The starting design is an 82-residue minibinder directed at bacterial 6-carboxy-5,6,7,8-tetrahydropterin synthase.

Target sequence: MYEVIITQPFVAAHRLKLYDGEWEPLHGHNWKVEVRLAGKDLDRIEVLIDFLEVKKELQAFLKEIDYTYLNENLKLEGRNPSAEVVAHWLFQNMKGKIQHPVARVTKVTVWETDDCAASYAEA

Starting binder: GEEIRDLAAEILRELFRALRERFREELEAAGDPRERRRTREAFDDGAIALLAVAMRLGLKDVFREVLHFINFDYDPADRRAQ

Here is the predicted structure of the unmutated complex.
Amino acid sequence: MYEVIITQPFVAAHRLKLYDGEWEPLHGHNWKVEVRLAGKDLDRIEVLIDFLEVKKELQAFLKEIDYTYLNENLKLEGRNPSAEVVAHWLFQNMKGKIQHPVARVTKVTVWETDDCAASYAEA
Amino acid sequence: GEEIRDLAAEILRELFRALRERFREELEAAGDPRERRRTREAFDDGAIALLAVAMRLGLKDVFREVLHFINFDYDPADRRAQ
């Protein structure tokens, strides 16, 4: 199985509603998104999928959340905008957009900081 | 134009300065932890409004300036148990 990995950043503010129903303080991140695609075969030039095509599609979805306050971004439909929620949203959109005969989106990872991330994946 | 964008950015920066000054004054007057939380929430509401305007006007530099200030005051040790 071959795997391709694409990363792109975005900037956004958010806050989570906590277990006691209170908001944490407003804050933001320079987020990093990692998308993984996998497949068994390479094409006639030994490529699984074009990096530029994947990057372009990811950038289009990121443009919808880049420089936004995630809590009121209609694309997230009022969900508590955790890294997990963002990863799931991006996964579903990338999965739906990438129609490739061999390569499939397998995982999206969203980094809030250099050392904290959440993923959504489907087998 | 570019001149209108520069004026809009200047206005937003002034509004943010005024918001920060009010926040400082209200924190100084806050007598207990509950008042301090309410004061921070009021500041956050104002900051959210400024971020929204900066986004709609495409003023990424102003958006980042507001974000930078917010993160400077953000202390993970002050977060509720997460």
């Amino acid at each position: 199985m071959y795997e391709v990995i694409i990363t792109q950043p975005f900037v956004a503010a958010h806050r989570l509603k906590l277990y006691d129903g209170e908001w944490e303080p407003l804050h933001g991140h320079n987020w990093k998104v990692e998308v993984r695609l996998a497949g068994k075969d390479l094409d006639r030039i030994e490529v699984l999928i074009d990096f530029l095509e994947v990057k372009k599609e990811l950038q289009a979805f990121l443009k919808e959340i880049d420089y936004t306050y995630l809590n009121e971004n209609l694309k997230l439909e009022g969900r508590n905008p955790s890294a997990e929620v963002v990863a799931h949203w991006l996964f579903q959109n990338m999965k739906g957009k990438i129609q490739h005969p061999v390569a499939r989106v397998t995982k999206v990872t969203v980094w809030e900081t250099d050392d904290c991330a959440a993923s959504y994946a489907e087998a | 134009g570019e001149e209108i964008r520069d004026l809009a950015a200047e206005i937003l920066r002034e509004l943010f300065r005024a918001l920060r000054e009010r926040f400082r004054e209200e924190l100084e007057a806050a007598g207990d932890p509950r008042e301090r939380r309410r004061t921070r929430e009021a500041f956050d509401d104002g900051a959210i409004a400024l971020l929204a305007v900066a986004m709609r006007l495409g003023l990424k530099d102003v958006f980042r300036e507001v974000l930078h200030f917010i993160n400077f005051d953000y202390d993970p040790a002050d977060r509720r148990a997460q």

The binder rests on its second and third helices. From helix 2, Arg40 and Asp44 hydrogen-bond to the backbone of target Leu26, while Ile48 lies against target Leu26 and Tyr69. From helix 3, Phe63 covers target Val11, Tyr67 and Thr68, with Arg64, Leu67, Ile70 and Asn71 extending the contact surface.

All structures and binding effects here are computed and would need testing in the laboratory. Each candidate is compared with the parent sequence, the best design up to that point. Residues belong to the binder unless labelled as the target's.

## Candidate 1

With p.Arg40Glu + p.Tyr74His, the binder is predicted to bind more weakly. Both positions lose their packing against target Pro25, and Glu40, unable to donate a side-chain hydrogen bond, drops the link to the target Leu26 backbone. The starting design remains the parent.

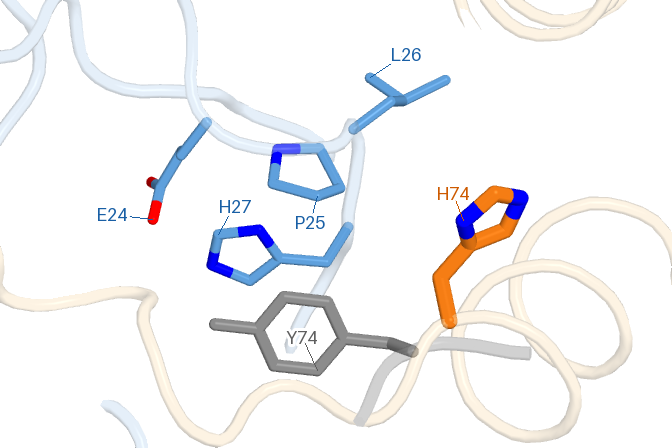
p.Tyr74His near target Pro25 and His27, with the old side chain gray, the new one orange and target residues blue. These views use one predicted model apiece and draw its polar contacts as dashes; the description keeps to bonds found in a majority of the models.

## Candidate 2

The modelled interface improves with p.Asp45Glu + p.Met55Asn + p.Tyr74His, which becomes the parent sequence. Asn55 trades methionine's packing on target Thr68 for a hydrogen bond to the target Tyr67 backbone. That may help, but no mutation is isolated. Position 45 loses its salt bridge to target Arg15, and His74 makes no steady contact.

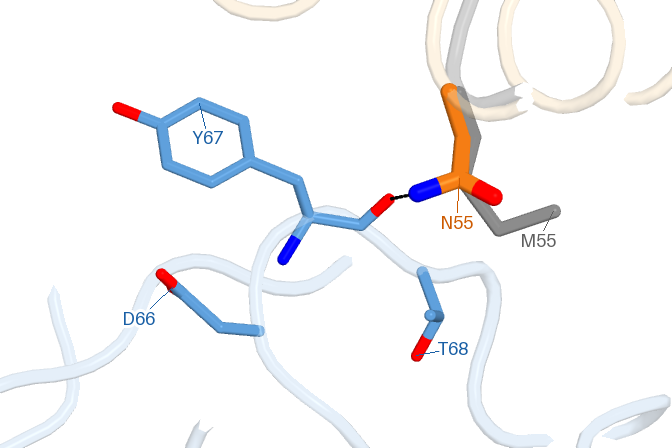
p.Met55Asn beside target Asp66, Tyr67 and Thr68.

## Candidate 3

Predicted binding is essentially unchanged by p.Arg40Val + p.Asn55His + p.Leu67Phe, so the parent stays. Val40 gives up the backbone hydrogen bond but touches target Pro25. His55 keeps asparagine's bond and adds target Thr68, while Phe67 leaves target Ala13 for Val11 and His29. Gains and losses may cancel.

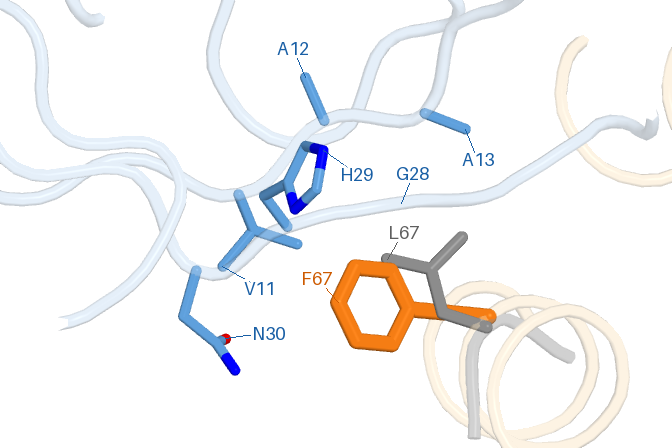
p.Leu67Phe among target Val11, Ala13, Gly28 and His29.

## Candidate 4

The modelled interface deteriorates sharply with p.Asp44Arg + p.Asn71Phe, and the pair is dropped. No reliable binding arrangement emerges, so new contacts cannot be read. In the parent, Asp44 and Asn71 hydrogen-bond to the backbone of target Leu26 and Gly28, respectively, and either larger replacement could disturb that close fit.

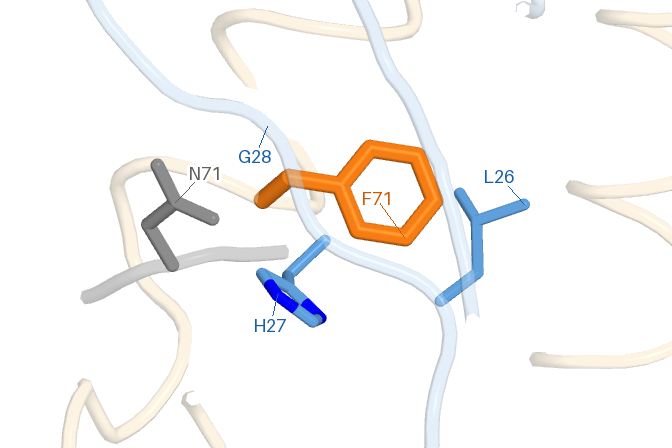
p.Asn71Phe beside target Leu26, His27 and Gly28.

## Candidate 5

Carrying p.Arg40Ala + p.Ile48Thr + p.Phe63Tyr, this candidate is predicted to bind more weakly and is set aside. Ala40 loses contact, and Thr48 offers target Leu26 and Tyr69 less hydrophobic surface. Tyr63 adds hydrogen bonds to the backbone of target Ala13 and Thr68, but these and new salt bridges elsewhere apparently do not compensate.

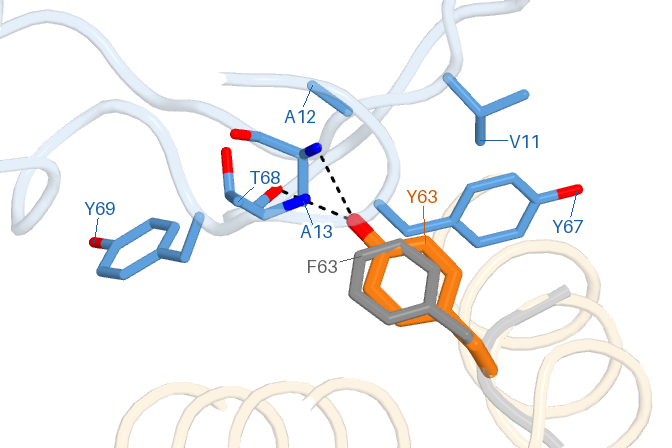
p.Phe63Tyr among target Val11, Ala13, Tyr67 and Thr68.

## Candidate 6

Weaker binding is predicted for p.Leu67Glu + p.Asp78Ser, leaving the parent in place. Glu67 abandons target Ala13 and Gly28 for His29 and the Asn30 backbone, while Arg64 loses its bond to target Asn30. Position 78 only grazes the target either way, so placing a charge on leucine's packing site is the likelier cost.

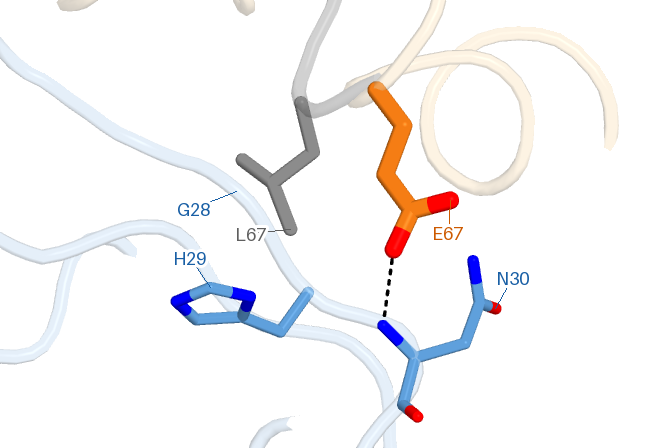
p.Leu67Glu near target Gly28, His29 and Asn30, with the old binder overlaid on the new pose.

## Candidate 7

The pair p.Arg40Tyr + p.Phe63Leu is predicted to bind much more weakly and is discarded. Tyr40 finds no lasting partner. Leu63 retains target Tyr67 but loses Val11 and Thr68, suggesting that hydrophobicity without the ring's breadth is insufficient. Neighbouring Arg64 and Leu67 each lose a contact too.

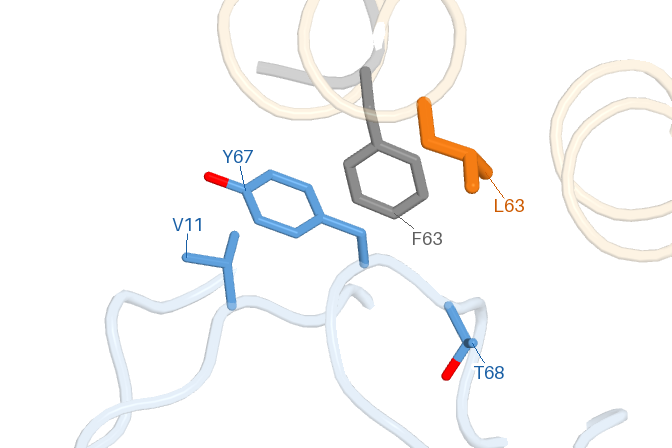
p.Phe63Leu beside target Val11, Tyr67 and Thr68.

## Candidate 8

With p.Glu41Trp + p.Leu67Trp, the modelled interface holds about level, and the parent is retained. Trp67 spreads across target Val11 and Gly28 through Asn30, and hydrogen-bonds to the target Ala12 backbone. Trp41, however, forfeits the parent's salt bridge to target Arg15, perhaps offsetting any benefit.

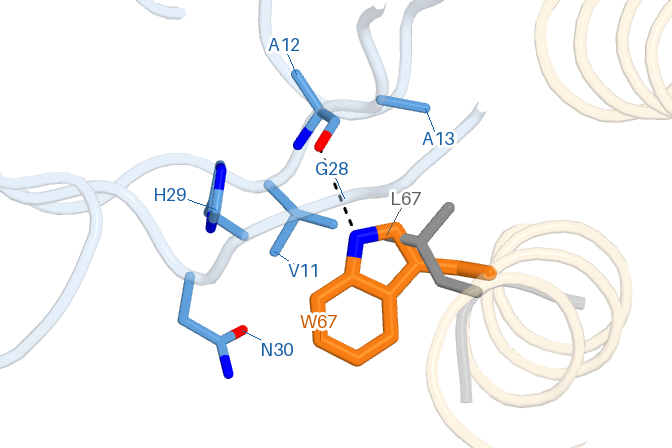
p.Leu67Trp among target Val11, Ala12, Gly28, His29 and Asn30.

## Candidate 9

Introducing p.Leu51Phe + p.Phe63Ala + p.Arg64Glu makes the modelled interface deteriorate severely, and none is kept. The binder's placement becomes too uncertain to interpret. The mutations remove Phe63's ring and the arginine that bonds to target Asn30 and Tyr67, while enlarging the lightly contacting Leu51. Their separate costs are unknown.

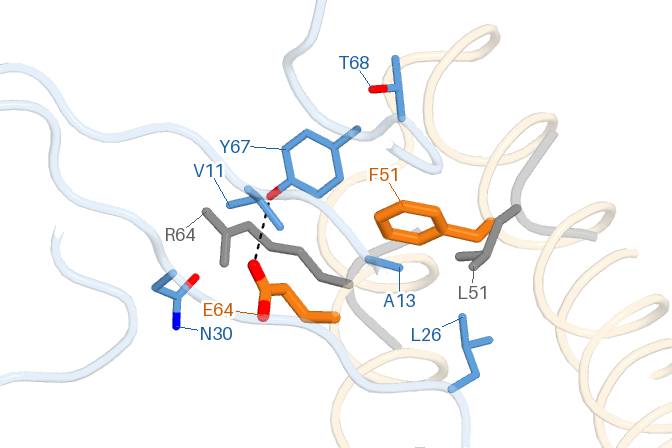
p.Arg64Glu and p.Leu51Phe with target Val11, Ala13, Leu26, Asn30 and Tyr67.

## Candidate 10

Far weaker binding is predicted for p.Arg40Phe + p.Phe63Ser + p.Arg80Ala, so the parent stands. Phe40 and Ala80 lose the arginines' contacts, and Ser63 merely brushes target Tyr67. The binder shifts, Leu67 moves onto surface that Phe63 covered, and Arg64 loses both hydrogen bonds. The ring may therefore help position its neighbours.

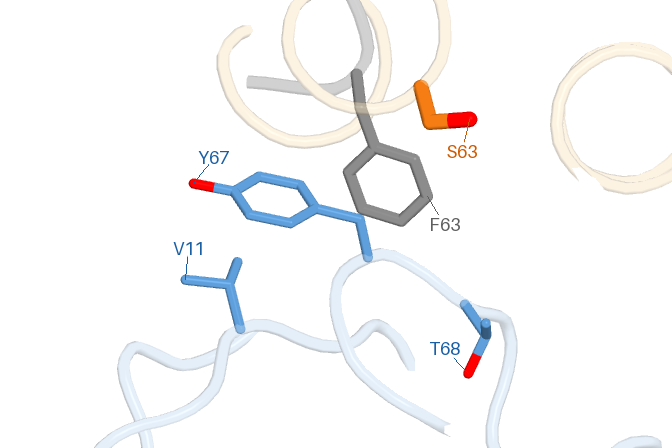
p.Phe63Ser beside target Val11, Tyr67 and Thr68.

## Candidate 11

The modelled interface deteriorates with p.Glu41Arg + p.Asn71Asp, which is not carried forward. Arg41 switches the salt bridge from target Arg15 to Glu22. Asp71 loses the hydrogen bond to the target Gly28 backbone, plausibly because it matches asparagine's shape but lacks its donor group.

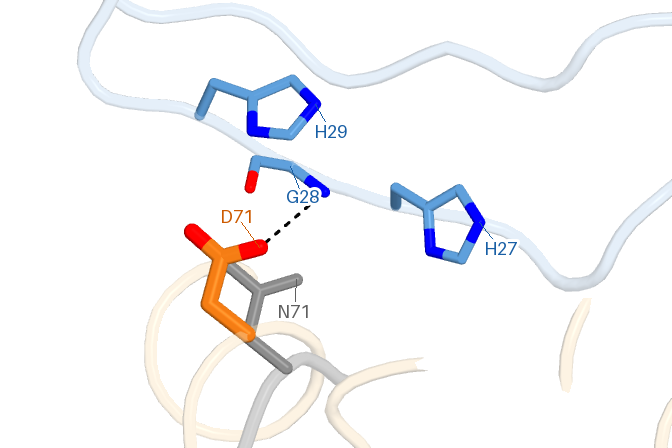
p.Asn71Asp beside target His27, Gly28 and His29.

## Candidate 12

With p.Glu41Asn + p.Ile70Val, the binder is predicted to bind more tightly, and this becomes the parent sequence. Asn41 replaces the salt bridge to target Arg15 with a hydrogen bond. The shorter Val70 keeps target Leu26 but releases His27. These contacts do not readily explain the gain, and neither mutation is tested alone.

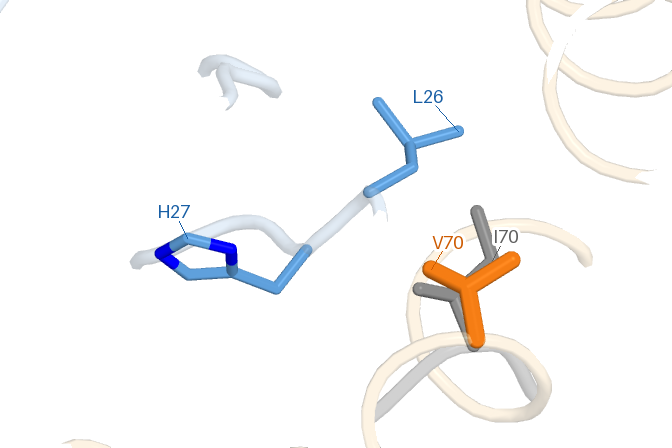
p.Ile70Val beside target Leu26 and His27.

## Candidate 13

Predicted binding barely moves with p.Ala18Gly + p.Ala52Asn, and the parent stays. Position 18, in helix 1, has no steady target contact before or after. Asn52 gains a hydrogen bond to target Glu72, but Asn41 loses its bond to target Arg15, possibly an even exchange.

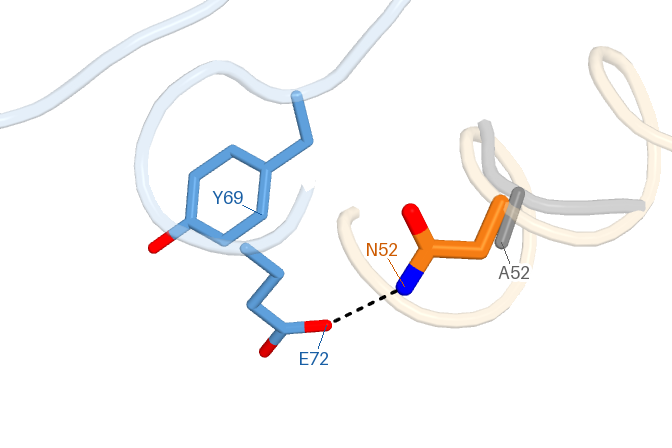
p.Ala52Asn near target Tyr69 and Glu72.

## Candidate 14

The combination p.Asn55Trp + p.Arg80Lys is predicted to bind more weakly and is dropped. Asn55 only skims the target in this parent, whereas Trp55 packs against target Tyr67 and Thr68. Lys80 preserves the charge yet loses arginine's packing on target Leu16 and salt bridge to target Glu84, so reach and shape may matter.

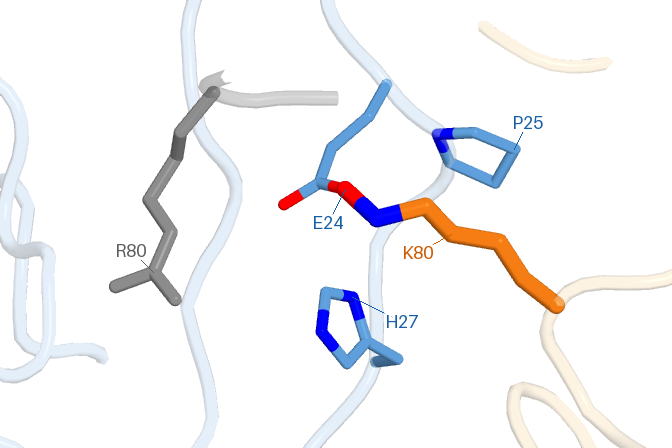
p.Arg80Lys near target Glu24, Pro25 and His27, with the old binder overlaid on the new pose.

## Candidate 15

Under p.Leu51Gln + p.Asn55Tyr + p.Arg80Tyr, the modelled interface deteriorates, so the parent is kept. Gln51, like leucine, scarcely meets target Ala13 and Leu26. Tyr55 rests on target Tyr67 and Thr68, while Tyr80 loses arginine's contacts. As in candidate 14, losing Arg80 and adding bulk at 55 cannot be disentangled.

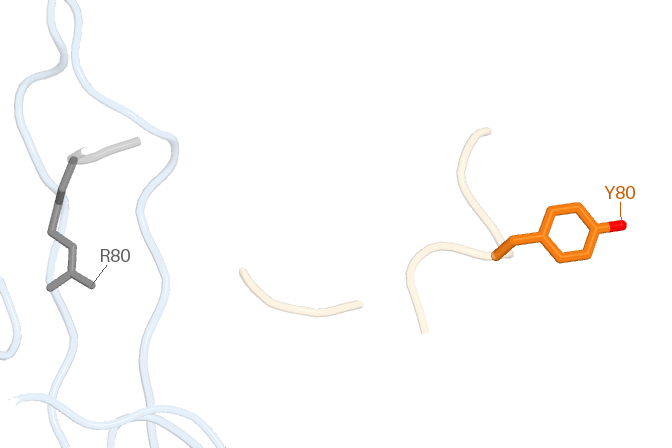
p.Arg80Tyr with the old binder overlaid on the new pose and no target residue close enough to draw.

## Candidate 16

Little change in binding is predicted for p.Asp44Trp + p.Asn55Gly + p.Leu67Ile, and the parent stays. Ile67 preserves leucine's contacts, and Gly55 has little to lose. Trp44 exchanges a backbone hydrogen bond for packing across target Pro25 and Leu26, which may make up for Arg40 and Asn41 losing their contacts.

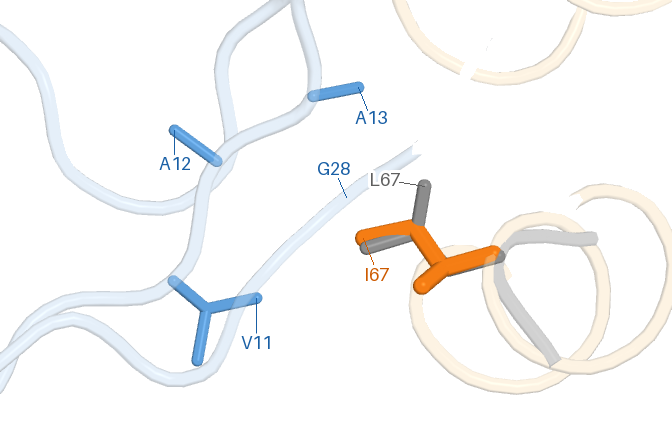
p.Leu67Ile beside target Val11, Ala12, Ala13 and Gly28.

## Candidate 17

The modelled interface is much the same with p.Glu25Arg + p.Glu26Gln, and the pair is not adopted. Both positions lie in helix 1 and have no steady target contact before or after, consistent with their charges mattering little.

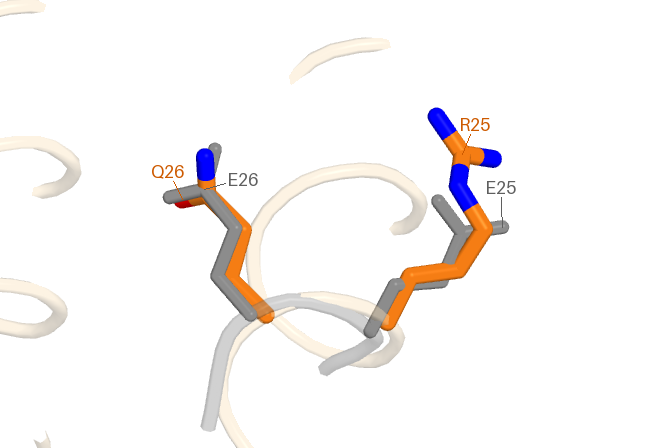
p.Glu25Arg and p.Glu26Gln, with no target residue close enough to draw.

## What this target wants

The best design is candidate 12, carrying p.Glu41Asn + p.Asp45Glu + p.Met55Asn + p.Ile70Val + p.Tyr74His. It is predicted to bind more tightly than the start, with a confidently modelled interface.

Final binder: GEEIRDLAAEILRELFRALRERFREELEAAGDPRERRRTRNAFDEGAIALLAVANRLGLKDVFREVLHFVNFDHDPADRRAQ

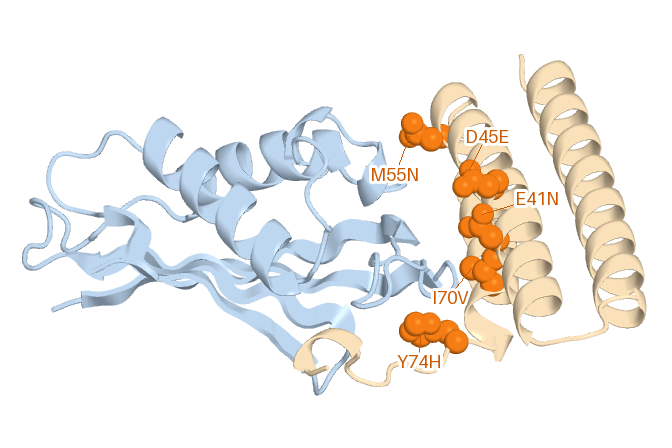
The final complex, with the target pale blue, the binder pale orange and side chains that differ from the start as orange spheres.

Because mutations come in groups, preferences at single positions are inferences. The predictions favor phenylalanine at 63, spanning target Val11, Tyr67 and Thr68, with Arg64 bonding alongside. They favor hydrophobic packing from Ile48, Val70 and position 67, where several sizes are tolerated.

Along the target's backbone, the predictions favor Asn71 at Gly28, and Arg40 and Asp44 at Leu26, although candidates with Val40 or Trp44 hold level. In the final model, Asn41 and Glu45 both engage target Arg15, His74 rests on target His27, and Arg80 reaches target Leu16 and Glu84.

The changes to avoid, on these predictions, are shrinking Phe63, placing an acidic residue at 67, and replacing Asn71 or Arg80. Aromatic bulk at 55 brings extra contacts, but no candidate carrying it is predicted to bind more tightly.